# Substitutions in an antibody Fv against a DUF3221 protein

The target was a DUF3221 domain-containing protein from Bacillaceae.

Target sequence: MKRIIFLFIFLLVGCGTSGQNGDVAEMTVTGYVLEVGERILINEKITEEEFETKTEQEIHDEYYLSSTFFSIRFVDQSVVSKLEVGQKVKIVVDGAIAESAPAQAKAREIEIVKE

Starting Fv, numbered sequentially along each chain: VH: QVQLVQSGAEVKKPGASVKVSCKGSGYTFTDYNIHWVRQAPGQRLEWIGEFDLVFLDAYYNQKFKGRVTLTVDISASTAYMELSSLRSEDTAVYYCARRNPPTPYVEVDEVWGQGTLVTVSS VL: DVVMTQSPLSLPVTPGEPASISCRSSQSLLQVGGFSGFNWYLQKPGQSPQLLIYGDRPGSSGVPDRFSGSGSGTDFTLKISRVEAEDVGVYYCMQGTLLPATFGQGTKVEIK

All structures and binding effects described here were predicted by a model, and none was measured.

## Variant 1: VL p.Gly33Leu

With VL p.Gly33Leu in CDR-L1, predicted binding was weaker than for the starting design, which remained the reference. The glycine had made no stable target contact, and the leucine variant could not be placed reliably. Glycine may have permitted a loop shape that leucine disfavored, but no contact explained the loss.

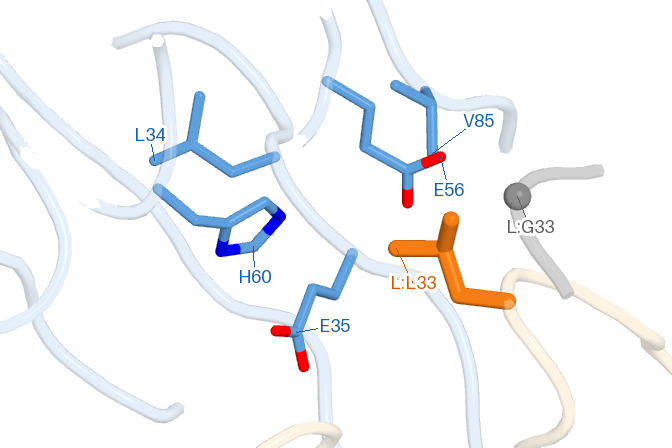
VL p.Gly33Leu overlaid on the earlier pose, with the old residue gray, the new one orange, and target Leu34, Glu35, Glu56, His60 and Val85 blue. Each close-up shows one of several predicted models, with close polar atoms joined by dashes; the discussion ignores those that don't recur across predictions.

## Variant 2: VL p.Gly37Phe

VL p.Gly37Phe, also in CDR-L1, came out far ahead in the prediction and became the reference. Where glycine had lacked a steady partner, phenylalanine rested against Glu38 in a target loop. Glutamate has a nonpolar stem beneath its charged tip, and the added side chain plausibly filled empty space beside it.

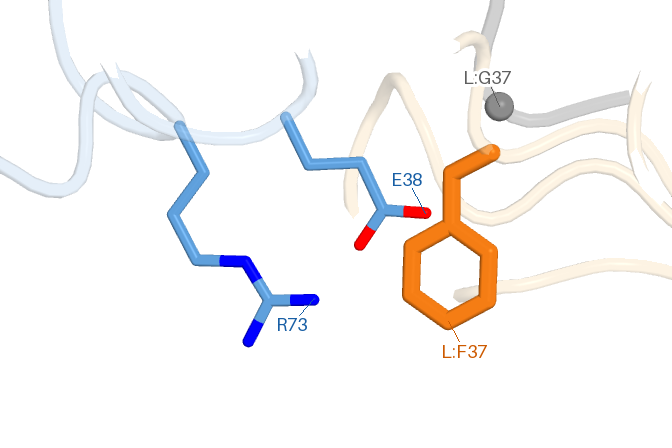
VL p.Gly37Phe near target Glu38 and Arg73, with the old binder overlaid on the new pose.

## Variant 3: VH p.Phe55Ile and p.Asp57Leu

The CDR-H2 pair VH p.Phe55Ile and p.Asp57Leu greatly underperformed the reference in silico. VH Phe55 had covered target Ala98 and the strand residues Gln104, Ala105 and Lys106, whereas isoleucine reached only Gln104. Leucine removed the salt bridge from VH Asp57 to target Lys106. The binder shifted, and VH Tyr59 met that lysine. Lost packing and lost charge pairing could both have contributed.

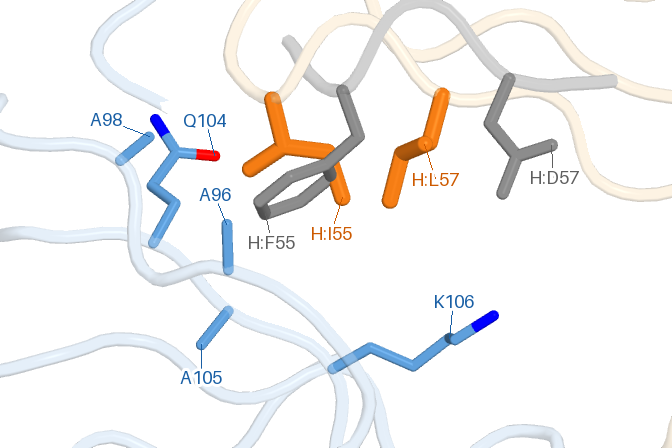
VH p.Phe55Ile and p.Asp57Leu near target Ala98, Gln104, Ala105 and Lys106.

## Variant 4: VH p.Pro101Trp and p.Thr103Ile

Combining VH p.Pro101Trp and p.Thr103Ile in CDR-H3 made predicted binding much weaker. These positions still touched target Arg39 and Phe69, respectively. Elsewhere, VL Phe35 gained target Glu38 and VL Leu30 lost target Ser81. Such modest changes did not explain the drop, although removing proline may have loosened the loop.

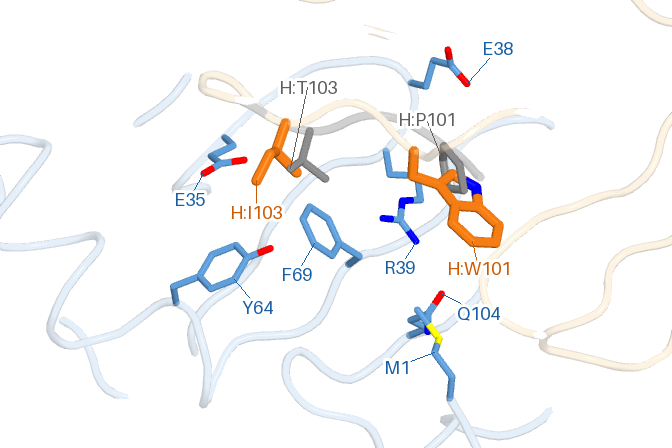
VH p.Pro101Trp and p.Thr103Ile near target Glu38, Arg39 and Phe69.

## Variant 5: VH p.Tyr105Phe and VL p.Leu30Val

VH p.Tyr105Phe with VL p.Leu30Val performed about like the reference in silico and was not kept. Without its hydroxyl, the CDR-H3 ring still met target His60 and also touched Glu35. In CDR-L1, valine retained target helix residues Gln77 and Ser81 and added Val80. Extra contacts thus brought no predicted benefit.

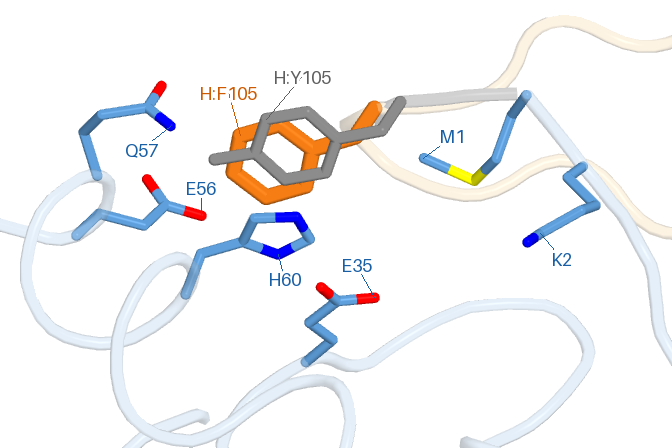
VH p.Tyr105Phe beside target Glu35 and His60.

## Variant 6: VH p.Phe55Tyr and VL p.Leu98Asn

By the model, the Fv carrying VH p.Phe55Tyr and VL p.Leu98Asn was far less likely to bind. Both substitutions added polarity at packing positions, VH Phe55 against the target strand and VL Leu98, in CDR-L3, against target Gln77. The modelled complex was too uncertain to show new contacts, and neither substitution could be singled out.

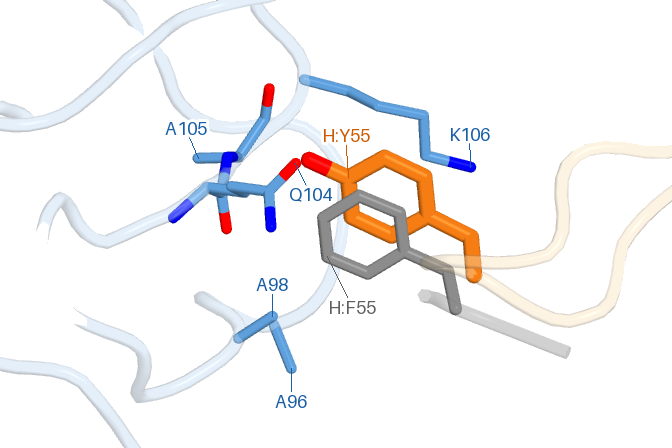
VH p.Phe55Tyr with target Ala98, Gln104, Ala105 and Lys106.

## Variant 7: VL p.Leu30Val

Alone, VL p.Leu30Val left predicted binding about the same, and the reference stood. The binder moved, with valine keeping target Gln77 and Ser81 and adding Val80. This helix apparently accepted either aliphatic side chain.

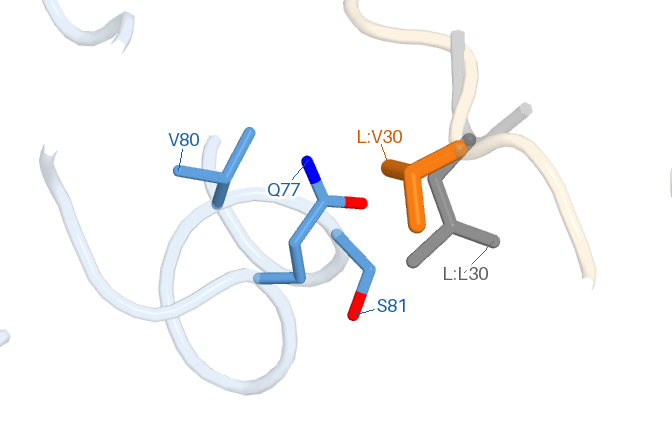
VL p.Leu30Val beside target Gln77, Val80 and Ser81.

## Variant 8: VL p.Val32Ile and p.Leu98Gln

VL p.Val32Ile with p.Leu98Gln came out roughly level in the prediction and was set aside. In CDR-L1, the larger isoleucine kept target Val36 and Val80 and reached Gly37 and Leu83, while glutamine only grazed target Gln77. VL Leu30 gained target Val80, and VH Phe55 lost target Ala98. Gains and losses may have cancelled.

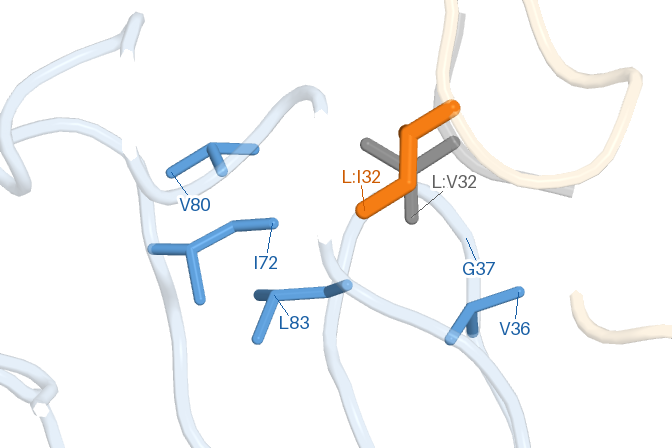
VL p.Val32Ile among target Val36, Gly37, Ile72, Val80 and Leu83.

## Variant 9: VH p.Arg99Leu and p.Pro101Trp

Together, VH p.Arg99Leu and p.Pro101Trp fell far behind in the prediction. They removed the CDR-H3 arginine that paired with target Glu38 and the proline that lay against target Arg39, and no dependable binding arrangement emerged. Both variants containing VH Trp101 fared poorly, but neither isolated it.

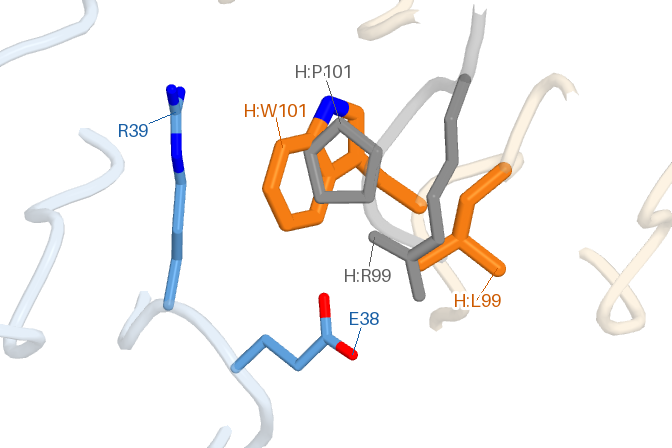
VH p.Arg99Leu and p.Pro101Trp with target Glu38 and Arg39.

## Variant 10: VH p.Phe55Ile

On its own, VH p.Phe55Ile underperformed in silico. Isoleucine held target Gln104 and Lys106 but lost Ala98 and Ala105, while VH Tyr59 picked up the lysine. A broad ring probably covered this surface better than a branched chain. The larger loss in variant 3 suggested that VH p.Asp57Leu had carried a further cost.

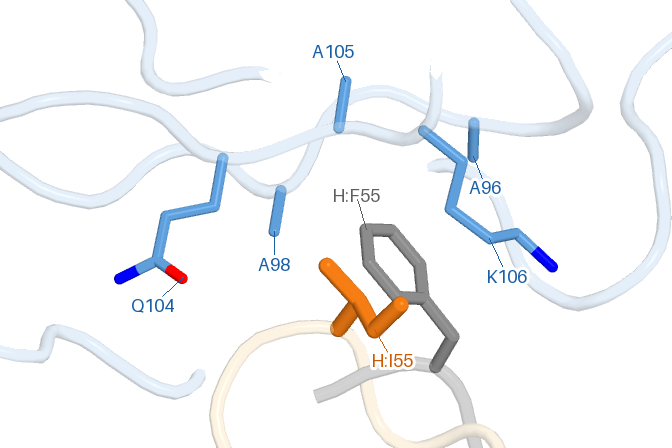
VH p.Phe55Ile near target Ala98, Gln104, Ala105 and Lys106.

## Variant 11: VL p.Gly96Tyr

Predicted binding was stronger with VL p.Gly96Tyr in CDR-L3, and this variant became the reference. Glycine had offered no persistent contact, whereas tyrosine lay against target Glu38 and hydrogen-bonded to it. A ring bearing a hydroxyl plausibly suited both the stem and the carboxylate. VL Phe35 also reached that glutamate, while VL Val32 lost target Val36.

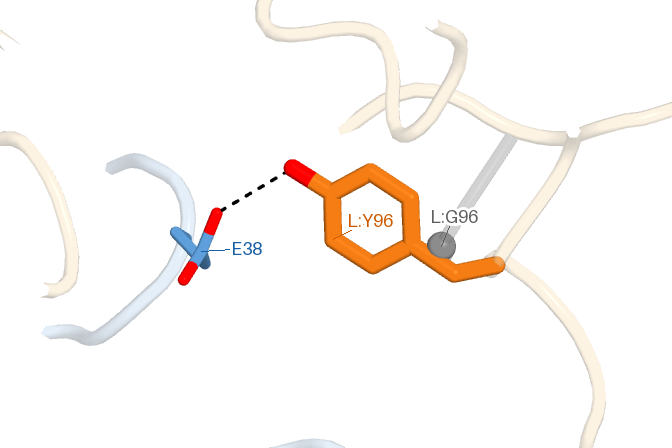
VL p.Gly96Tyr beside target Glu38.

## Variant 12: VH p.Arg99Asn

VH p.Arg99Asn made the Fv less likely to bind, by the model. Short, neutral asparagine lost the salt bridge to target Glu38 and found no lasting replacement. Although VL Leu30 gained target Val80, the result suggested that the charge pair mattered more.

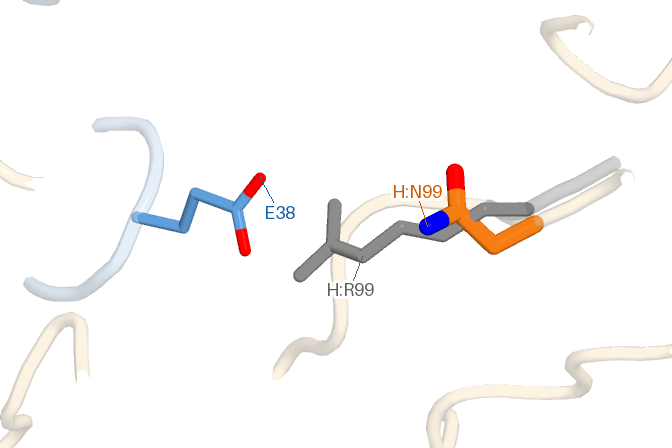
VH p.Arg99Asn near target Glu38.

## Variant 13: VH p.Tyr105Phe

The prediction was essentially unchanged by VH p.Tyr105Phe, so tyrosine stayed. Phenylalanine preserved the reference's contacts with target Glu35 and His60 and added Glu56, while VH Pro101 gained target Glu38. The hydroxyl appeared dispensable here.

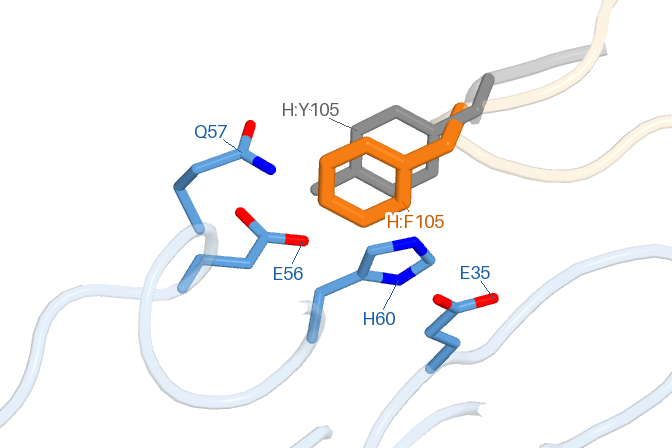
VH p.Tyr105Phe among target Glu35, Glu56, Gln57 and His60.

## Variant 14: VH p.Asp57Glu and VL p.Leu30Val

VH p.Asp57Glu with VL p.Leu30Val outperformed the reference in silico and replaced it. Glutamate maintained the salt bridge to target Lys106, and valine the packing against target Gln77 and Ser81. Because the valine alone had been neutral in an earlier reference, glutamate was the likelier contributor. Its longer reach may have eased the charge pairing, though the unchanged partners did not establish this.

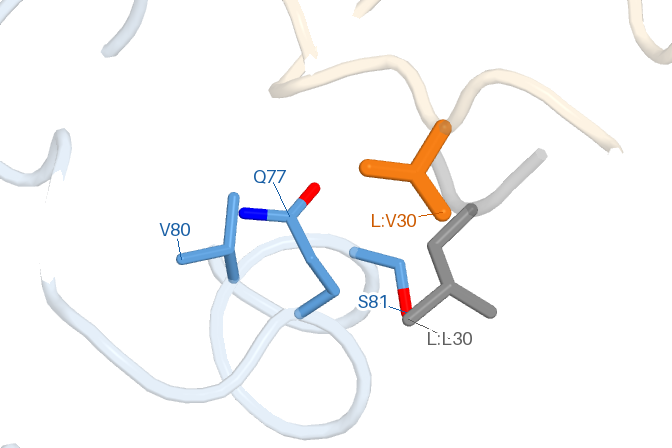
VL p.Leu30Val near target Gln77, Val80 and Ser81.

## Variant 15: VH p.Glu50Asp and p.Phe55Asn

The CDR-H2 substitutions VH p.Glu50Asp and p.Phe55Asn weakened predicted binding. The shorter acid still paired with target Arg73, but asparagine merely brushed target Ala96 and Lys106 in place of the ring's packing along the strand. VH Tyr59 gained a hydrogen bond to that lysine. Lost packing was a plausible cause, although the acid's effect was not separated.

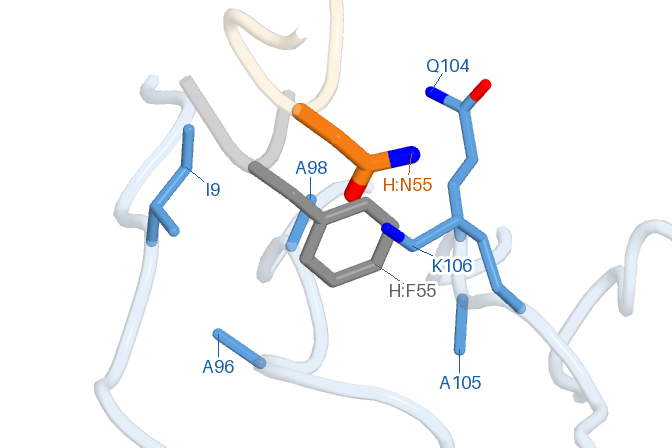
VH p.Phe55Asn near target Ala96, Gln104, Ala105 and Lys106.

## Variant 16: VH p.Pro104Tyr and VL p.Phe37Val

With VH p.Pro104Tyr and VL p.Phe37Val, the Fv was about as likely to bind, by the model, and neither was kept. The CDR-H3 proline had rested on target Glu35. Tyrosine instead made a backbone hydrogen bond with that residue, lay along target Glu56, Gln57 and His60, and hydrogen-bonded to Gln57. VH Tyr105 traded target Glu35 for Tyr64 and hydrogen bonds to Asp61. Valine still touched target Glu38, but VL Tyr96 lost hold of it, perhaps offsetting the gains.

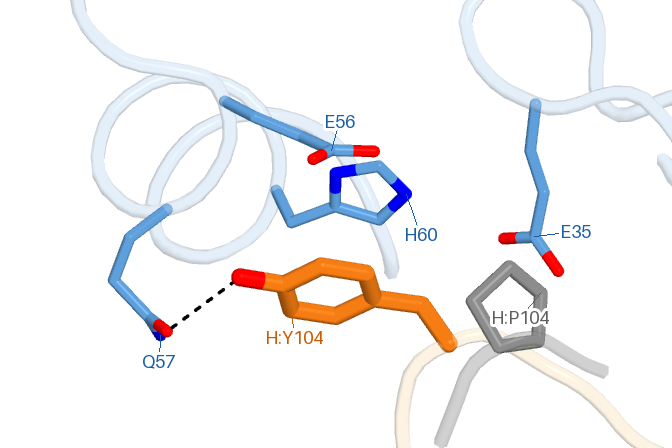
VH p.Pro104Tyr among target Glu35, Glu56, Gln57 and His60.

## Variant 17: VH p.Phe55His and VL p.Tyr96Trp

VH p.Phe55His with VL p.Tyr96Trp came out behind in the prediction. Histidine kept target Ala105 and Lys106 but exchanged packing against Gln104 for a hydrogen bond to its backbone. Tryptophan touched target Glu38 without tyrosine's hydrogen bond. VH Pro102 lost target Glu38 and VH Tyr105 lost target Glu35, while VH Pro104 and Tyr105 gained target Tyr64. Keeping both positions aromatic was apparently insufficient.

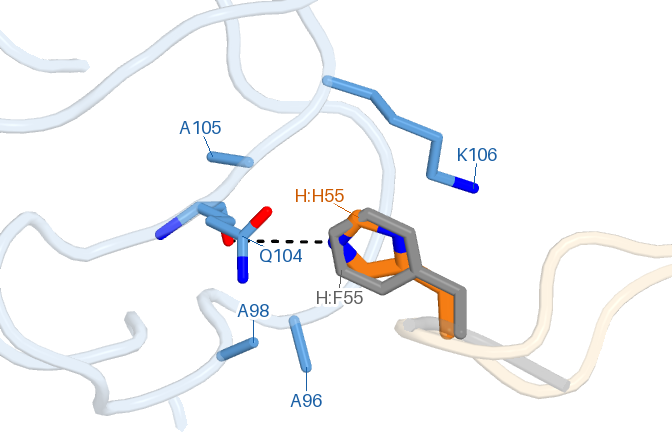
VH p.Phe55His beside target Gln104, Ala105 and Lys106.

## What the predictions favored

Variant 14 was the best overall, with predicted binding far stronger than at the start. It carried VH p.Asp57Glu and VL p.Leu30Val, p.Gly37Phe and p.Gly96Tyr, and its interface was modelled with confidence.

Its sequence: VH: QVQLVQSGAEVKKPGASVKVSCKGSGYTFTDYNIHWVRQAPGQRLEWIGEFDLVFLEAYYNQKFKGRVTLTVDISASTAYMELSSLRSEDTAVYYCARRNPPTPYVEVDEVWGQGTLVTVSS VL: DVVMTQSPLSLPVTPGEPASISCRSSQSLVQVGGFSFFNWYLQKPGQSPQLLIYGDRPGSSGVPDRFSGSGSGTDFTLKISRVEAEDVGVYYCMQYTLLPATFGQGTKVEIK

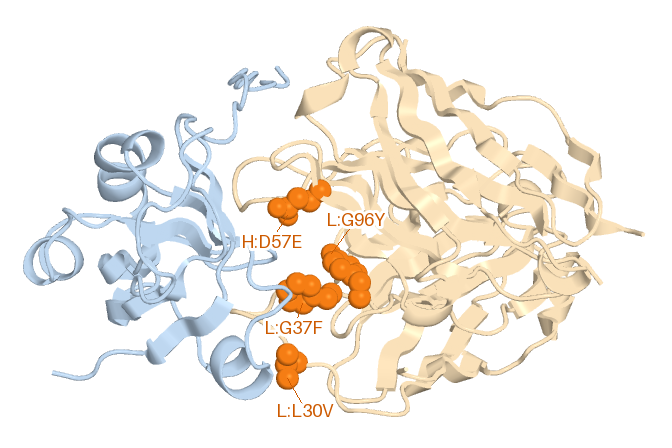
The whole complex, with the target pale blue, the binder pale orange and side chains that differ from the start as orange spheres.

The predictions favored surrounding target Glu38 with a positive charge at VH 99, a hydrogen-bonding ring at VL 96 and a hydrophobic side chain at VL 37. They also favored phenylalanine at VH 55 across target Gln104 to Lys106, and an acid at VH 57, probably best as glutamate, against that lysine. An acid at VH 50 paired with target Arg73, though its necessity was untested.

VL 30 accepted leucine or valine, and VH 105 tyrosine or phenylalanine, so added contacts alone were a poor guide. The predictions argued against replacing VH Phe55, neutralizing VH 57 or VH 99, placing leucine at VL 33 and, less certainly, placing tryptophan at VH 101.